Nanobody design review: sulfur carrier protein ThiS

The target is the sulfur carrier protein ThiS from Actinomycetes, possibly a single domain of it: MKPSPDTVRTGPAVSVNGETRSLARDTTLAELVATLSASPSGVAAAVNESVVPRGEWHRTTLTDGDRVEVLTAVQGG

The starting nanobody, numbered sequentially along its chain rather than by an antibody scheme: DVQLVESGGGLVQPGGSLRLSCAASESMMMMGDIAWYRQGPGEQRELVAVIGIWGGRGYADSVKGRFTISRDNAKNMVYLLMSNLRPEDTAVYYCNRTQRYPWGQGTQVTVSS

Computed backbone of the complex, before any changes:
Amino acid sequence: MKPSPDTVRTGPAVSVNGETRSLARDTTLAELVATLSASPSGVAAAVNESVVPRGEWHRTTLTDGDRVEVLTAVQGG
Amino acid sequence: DVQLVESGGGLVQPGGSLRLSCAASESMMMMGDIAWYRQGPGEQRELVAVIGIWGGRGYADSVKGRFTISRDNAKNMVYLLMSNLRPEDTAVYYCNRTQRYPWGQGTQVTVSS
């Protein structure tokens, strides 16, 4: 893999549950949650310590430096 | 099987404070993420605050800046410190592992002058 100088398109770098991730440009919270959980049932999400209701996820885009917490049930059944 | 028991509710004047407790019967490391919810009279239950196993936190906009969630894994406790309480915070408060588990009895918070 080649080092990527100024010509490589990158999306925002965010913290997800304490771990830094680089996201594609215009990634929504809904898309991020889908990568972390097969089911949105029982999932809560917060951006910068503000809970985002599930109905808002599809229109919540993430920006560089956002702190995202995705909280899932330990036992989903 | 983990049991969550809410306590610490009561009658308080506007502007007052209460600390709610959520006690777990087993290790909180096995519990994972914990949330506080509330349900006011005639209302649907709403998410109030969340805390992840590693300490990440989130708050509903209506309580952010006034409520603080914390956890003490050694004591198997999660707390909700409620400050600057308002009449609209009157509700039964529940802790749970997000939304899908059986609800406990809750603890009543009444904010009234």
């Amino acid at each position: 893999m080649k080092p990527s100088p100024d010509t490589v398109r990158t999306g925002p770098a965010v913290s997800v549950n304490g771990e830094t991730r680089s996201l594609a440009r215009d990634t929504t919270l809904a898309e991020l949650v889908a990568t972390l959980s097969a089911s949105p049932s029982g999932v809560a999400a917060a951006v910068n310590e503000s809970v985002v209701p599930r109905g808002e996820w599809h229109r919540t885009t993430l920006t560089d430096g956002d702190r995202v917490e995705v909280l899932t049930a330990v036992q989903g059944g | 099987d983990v049991q969550l028991v809410e306590s610490g509710g009561g009658l308080v004047q506007p502007g007052g404070s209460l600390r709610l407790s959520c006690a777990a019967s087993e290790s909180m490391m096995m519990m994972g993420d914990i949330a506080w919810y509330r349900q006011g009279p005639g209302e649907q239950r709403e998410l109030v605050a969340v805390i992840g196993i590693w300490g990440g936190r989130g708050y509903a906009d209506s309580v952010k800046g006034r409520f603080t969630i914390s956890r003490d894994n050694a004591k198997n406790m999660v707390y909700l410190l409620m400050s600057n309480l308002r009449p609209e915070d009157t509700a039964v408060y529940y802790c749970n592992r997000t939304q899908r588990y059986p609800w406990g009895q809750g603890t009543q918070v009444t904010v009234s002058s």

Every structure and binding outcome here is a computed prediction, with no experimental measurement behind it.

The first step combines G58L in CDR2 with R97L in CDR3. Binder G58 only grazes target A46, E49 and V51, and binder R97 grazes target V74. With both mutations, modelled binding drops sharply. The variant has no reliable placement on the target, and the effects of the two leucines cannot be separated. The starting sequence remains the working design.

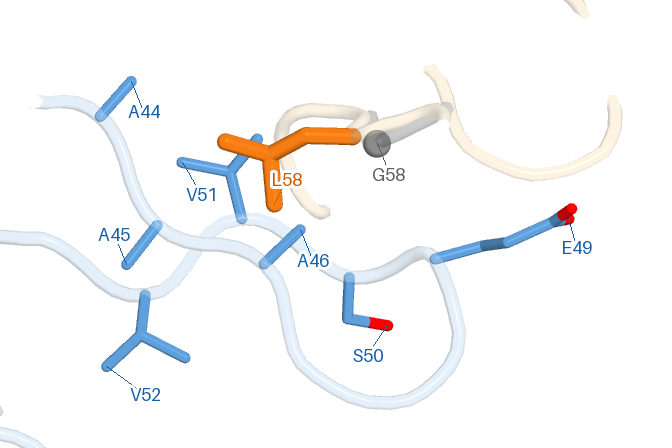
G58L laid onto the earlier design's pose near target A46, E49 and V51, with the old side chain gray, the new one orange and target residues blue. Dashes in these pictures mark polar contacts in a single prediction; the description keeps to bonds found in a majority of the models.

D33S changes a CDR1 aspartate that rests against target L71 and hydrogen-bonds to the backbone of target T72. Against the working design, it likely ties on binding. Serine keeps both interactions, leans on T72 as well and adds a backbone-to-backbone hydrogen bond there. The negative charge seems dispensable, but with no gain, the aspartate stays.

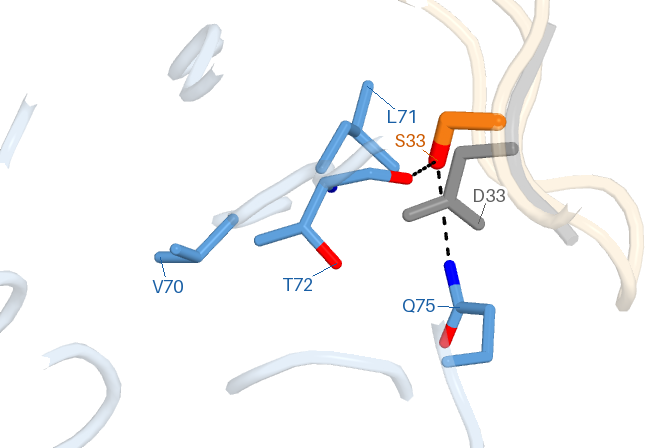
D33S beside target L71, T72 and Q75.

G58H puts an imidazole ring where the binder's glycine brushes target A46, E49 and V51. Predicted binding goes far down, and no dependable complex emerges. This time position 58 is the only change, which suggests that glycine's light contact reflects a close fit with little spare room. The mutation is dropped.

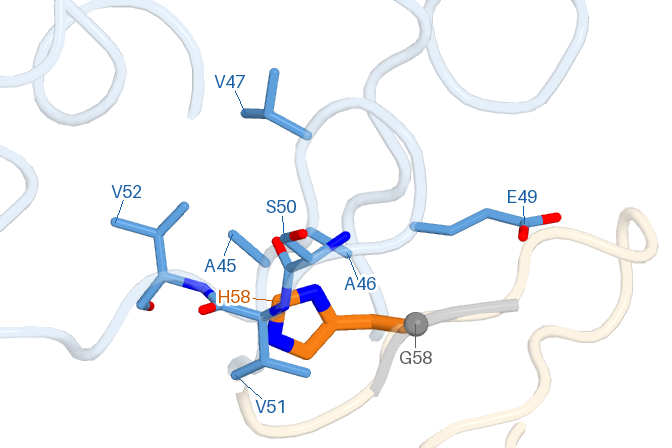
G58H laid onto the earlier design's pose near target A46, E49 and V51.

The binder is next altered by G56S and R57K. Its G56 just reaches target E69, while its R57 forms a salt bridge with target E49. The modelled grip loosens, and the pose becomes uncertain. Lysine keeps the charge but lacks arginine's reach and spread of hydrogen-bond donors, while serine restricts a flexible backbone. Either could be responsible, and neither is kept.

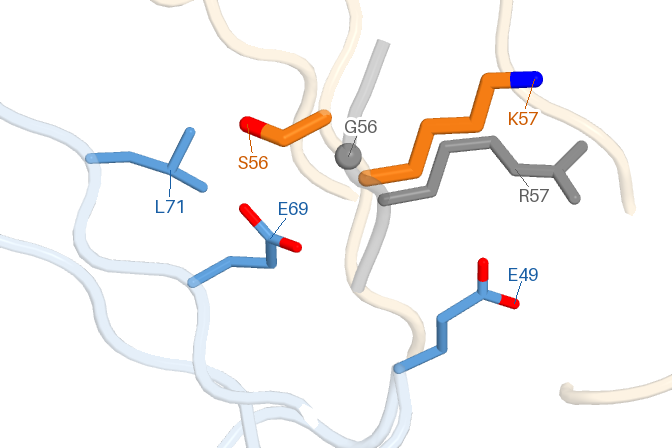
G56S and R57K with target E49, E69 and L71.

D33Y swaps the aspartate at target L71 and T72 for an aromatic residue. The variant will presumably bind on par with the working design. The tyrosine spreads over target V43, A44, L71 and T72 but gives up the hydrogen bond. The pose shifts, and binder D61 gains a hydrogen bond to target S50. These gains may simply offset the loss, and the working design is unchanged.

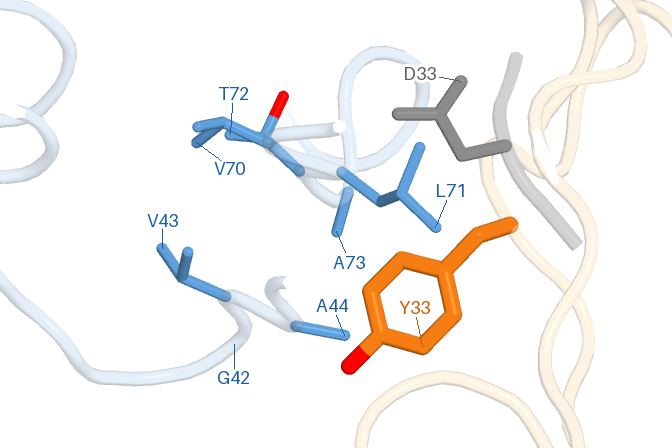
D33Y among target V43, A44, L71 and T72.

Y101E replaces a CDR3 tyrosine that has no lasting contact with the target. Binding holds steady in the model. The glutamate makes no lasting contact either, so this position probably lies outside the binding surface. The mutation is not adopted.

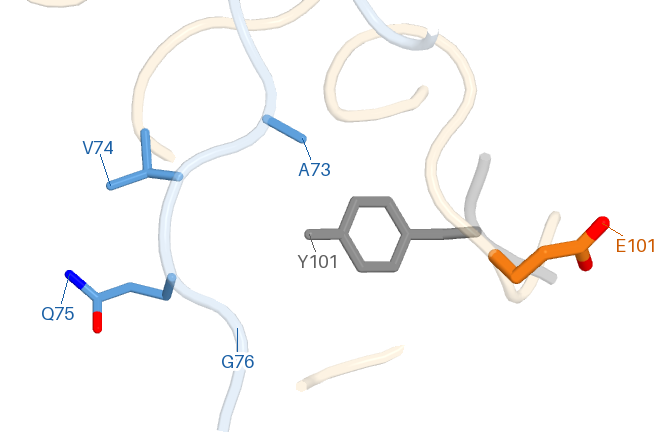
Y101E with target A73, V74, Q75 and G76.

Y59H changes the CDR2 residue whose backbone hydrogen-bonds to the backbones of target E49 and V51. It likely loses to the working design on binding, and it cannot be placed with confidence. Histidine could make the same main-chain bonds, so the contacts do not explain the loss. The tyrosine ring may help hold this stretch in position, and it is retained.

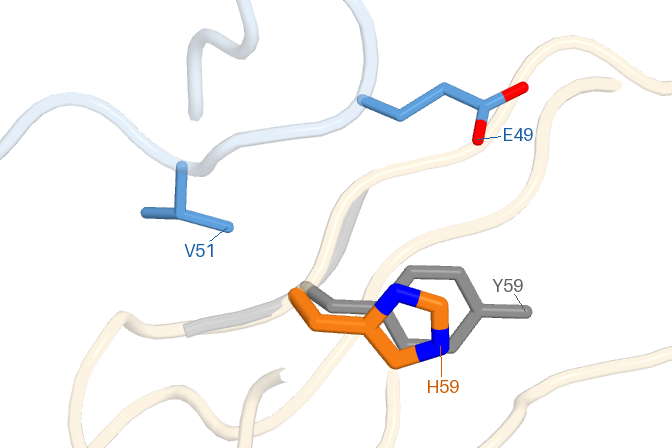
Y59H next to target E49 and V51.

G58S adds only a small polar side chain at the glycine facing target A46, E49 and V51. Computed binding falls steeply, again without a trustworthy pose. Since even serine is costly, the site may have no space for a side chain, or may need backbone angles that only glycine adopts easily. Glycine stays.

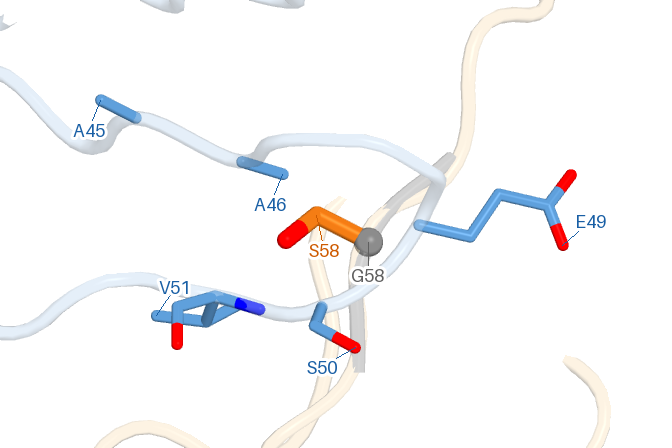
G58S laid onto the earlier design's pose near target A46, E49 and V51.

With G56R, a long cationic side chain replaces the binder glycine that skims target E69. The predicted hold on the target is greatly weakened, and no settled binding mode appears. A nearby acid is evidently not enough to favor arginine. The CDR2 turn may depend on glycine's flexibility, which would also fit the result with G56S and R57K. The mutation is set aside.

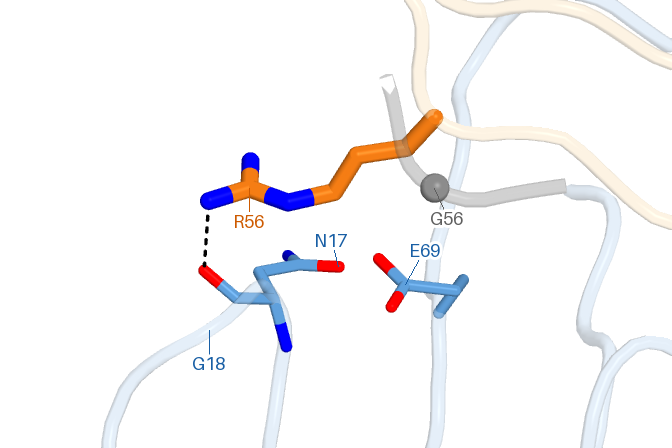
G56R with target N17, G18 and E69.

G32L changes a CDR1 glycine in marginal contact with target V74. This variant is expected to bind more strongly than the working design. The leucine itself makes no persistent target contact. Instead, binder V50 now sits against target V51, and binder R97 lies against target A73 and hydrogen-bonds to its backbone. The benefit is probably indirect, with leucine steadying the neighboring loops. G32L enters the working design.

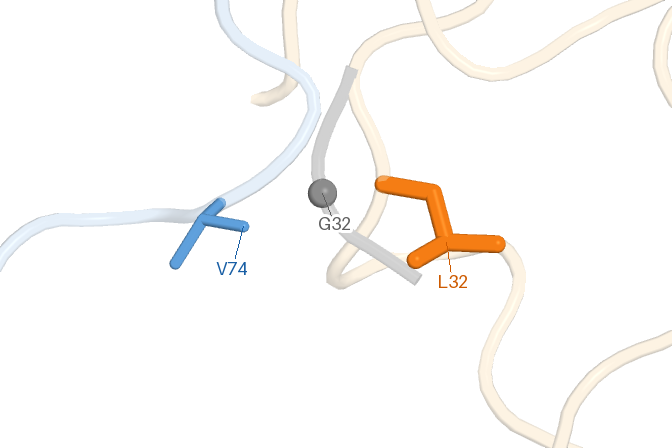
G32L near target V74.

The next step pairs G58R with R97M. Binder G58 lightly meets target A46, E49 and V51, and binder R97 has its contact and hydrogen bond with target A73. Modelled binding drops heavily. The nanobody takes a different pose, in which R58 hydrogen-bonds to the backbone of target S41 and lies across target V43, A44, L71, T72 and A73, while M97 has no stable contact. The arginine probably cannot fit the original arrangement, although the loss of R97 may contribute. Both mutations are discarded.

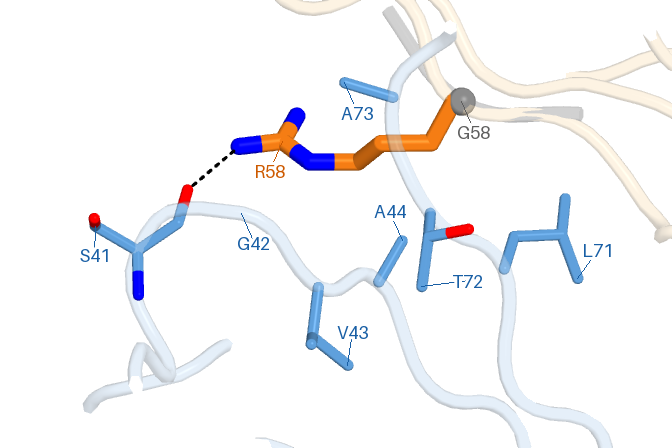
G58R with the old binder laid onto the new pose, showing target S41, V43, A44, L71, T72 and A73.

G58L now comes alone, at the glycine bordering target A46, E49 and V51. Against the working design, it likely loses by a wide margin, with no credible pose. Leucine at 58 is therefore enough for a large predicted loss without R97L, presumably because it disturbs the close approach of CDR2. It is not kept.

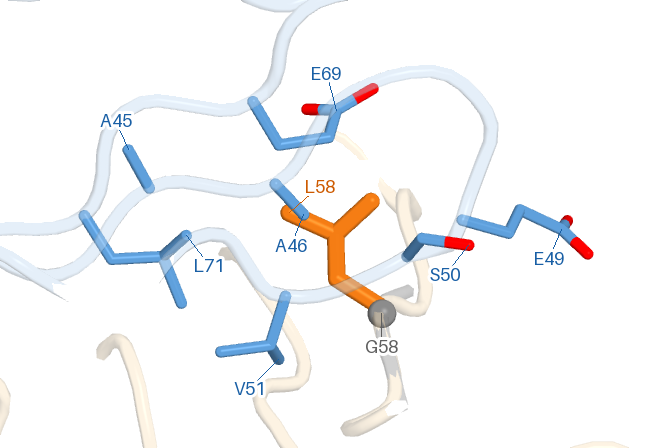
G58L laid onto the earlier design's pose near target A46, E49, V51 and L71.

D33N and T98L come together. Both old residues touch target L71. In the working design, binder D33 also hydrogen-bonds to target Q75 and the T72 backbone, and binder T98 to the backbones of target G42 and A73. Predicted binding goes up. N33 keeps the L71 contact and the T72 bond, though not the bond to Q75. L98 trades threonine's hydrogen bonds for packing across target L71, T72 and A73, and the binder V50 and R97 contacts that arrived with G32L disappear.

Covering this largely nonpolar patch with leucine is a plausible source of the gain, as is removing a charge beside it, but neither mutation is tested alone. Both join G32L in the working design.

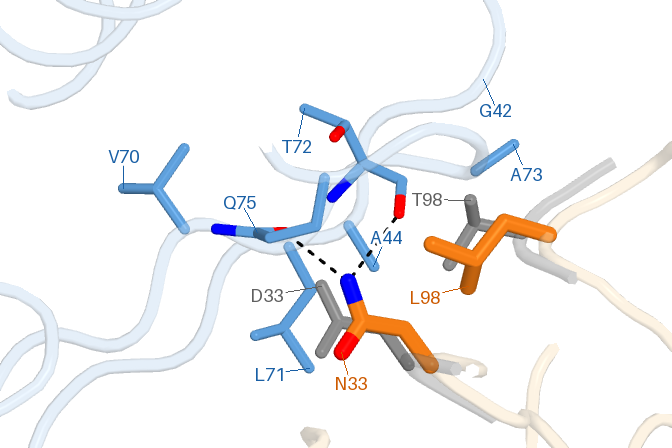
T98L and D33N with target G42, L71, T72, A73 and Q75.

G58L is applied to this updated binder, whose glycine still skirts target A46, E49 and V51. The computed grip is much looser, and the placement is unreliable. The changes in CDR1 and CDR3 apparently do nothing to relieve the constraint in CDR2, so G58 remains.

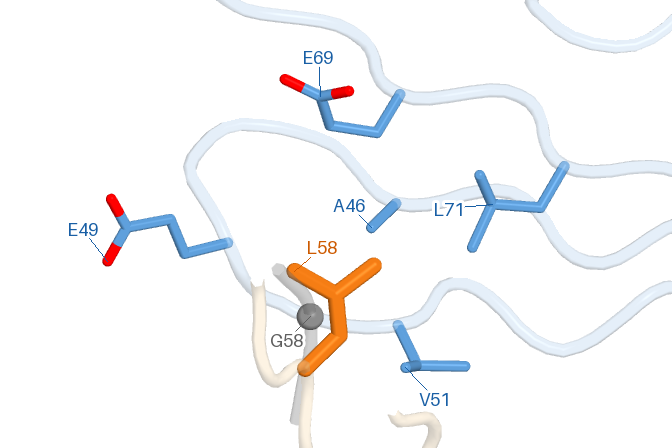
G58L with target A46, E49, V51, E69 and L71.

G56A and Y59E alter the binder glycine near target E69 and the tyrosine whose backbone pairs with target E49 and V51. The variant will presumably bind far more weakly, and it yields no convincing complex. Both positions have already proved sensitive to single mutations. Glutamate might also be repelled by target E49, but the loss cannot be assigned to either change. Neither carries forward.

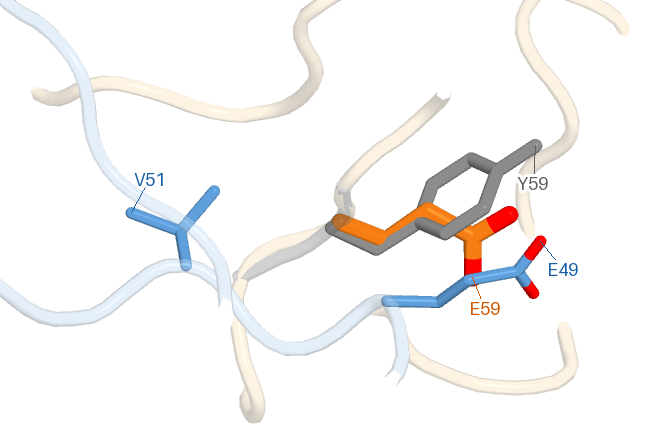
Y59E laid onto the earlier design's pose beside target E49 and V51.

I53P replaces a CDR2 isoleucine that has no sustained target contact. Binding drops in the model. The proline does not engage the target either, and binder R100 actually gains a hydrogen bond to the backbone of target V74, so contacts do not account for the decline. Proline may distort the loop. The isoleucine is kept.

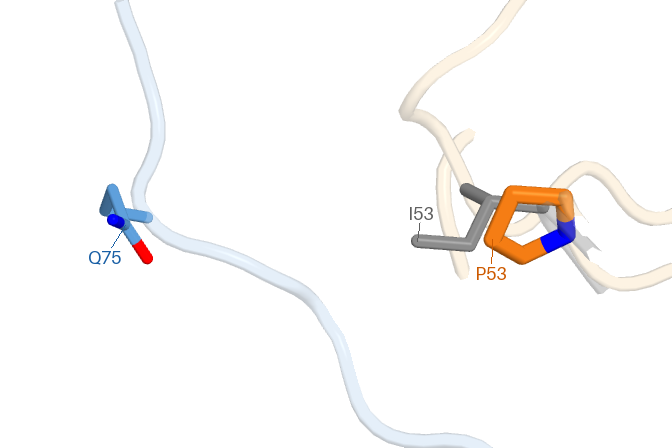
I53P with target Q75.

G58D introduces an acid at the glycine adjoining target A46, E49 and V51. It likely trails the working design by a long way on binding, and its pose is unresolved. Repulsion from target E49 is possible, but neutral replacements fare badly too, so losing glycine is the simpler explanation. The working design stands.

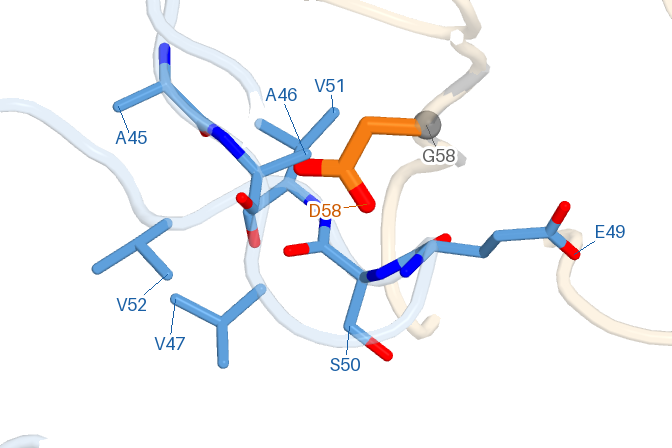
G58D laid onto the earlier design's pose near target A46, E49 and V51.

M28Y is combined with G58L. Binder M28 in CDR1 has no regular target contact, and G58 has its faint ones with target A46, E49 and V51. Predicted binding goes down sharply, with no well-defined pose. G58L alone does much the same, so this says little about tyrosine at 28. The pair is dropped.

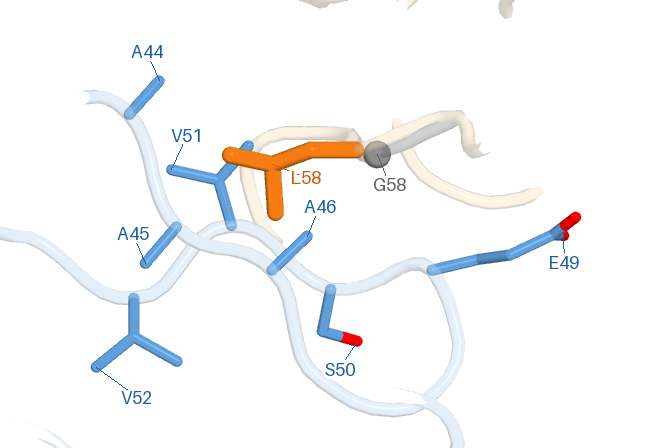
G58L laid onto the earlier design's pose near target A44, A46, E49 and V51.

G56R and G58L replace both the binder glycine by target E69 and the one by target A46, E49 and V51. The modelled grip slackens greatly. In a shifted pose, R56 forms a salt bridge with target E69 and L58 nestles against target A46 and L71. Binder V50, D61 and K64 also pick up contacts with target A44, S50 and E49, respectively. However, binder N33 and V50 both leave target L71, and binder Y59 loses its backbone bond to target E49. The new interactions appear to cost more central ones, and neither mutation is retained.

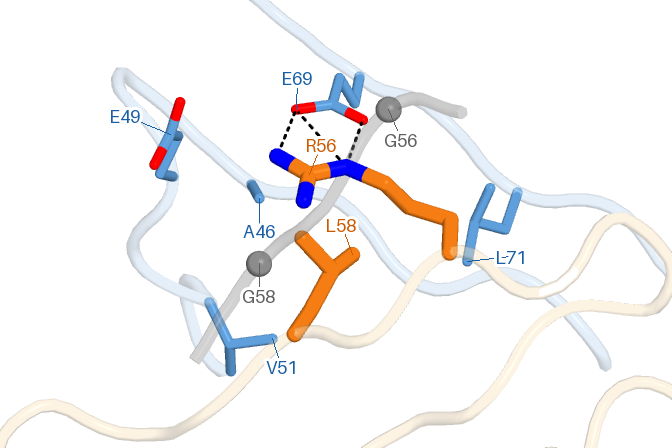
G58L and G56R with target A46, E49, V51, E69 and L71.

The best design overall carries G32L, D33N and T98L. It is predicted to bind far better than the start, with moderate confidence in its interface.

Its sequence is: DVQLVESGGGLVQPGGSLRLSCAASESMMMMLNIAWYRQGPGEQRELVAVIGIWGGRGYADSVKGRFTISRDNAKNMVYLLMSNLRPEDTAVYYCNRLQRYPWGQGTQVTVSS

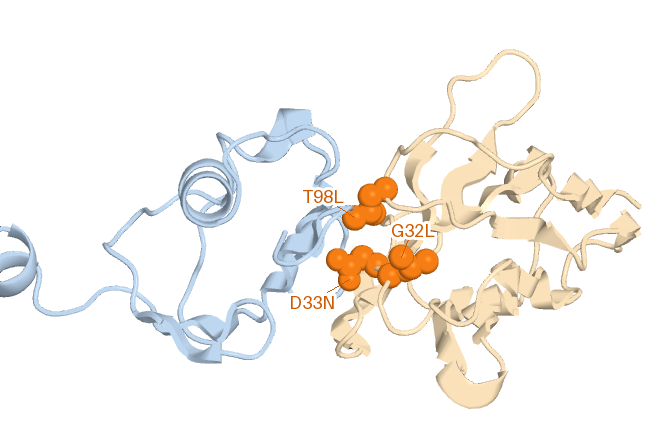
The whole final complex, with the target pale blue, the binder pale orange and the side chains that differ from the start as orange spheres.

The predictions favor a binder that holds two patches of ThiS. At target L71, T72 and A73, they favor mostly nonpolar cover, supplied by binder V50 and L98, with R100 resting on A73. Binder N33 adds contact with L71 and a hydrogen bond to the T72 backbone, and its position accepts a range of side chains. At target N48 to V51, they favor backbone pairing through a tyrosine at binder position 59. A hydrophobic L47 against target V51 supports it, as does K64, whose long side chain lies along target E49 and hydrogen-bonds to target S50 and the N48 backbone. Leucine at binder position 32 helps in the models without a steady contact of its own.

Above all, the predictions favor keeping glycine at binder positions 58 and 56, since every variant that replaces either is computed to bind worse. They also argue against replacing Y59, putting proline at 53, or gaining new contacts at the expense of those with target L71 and the E49 backbone.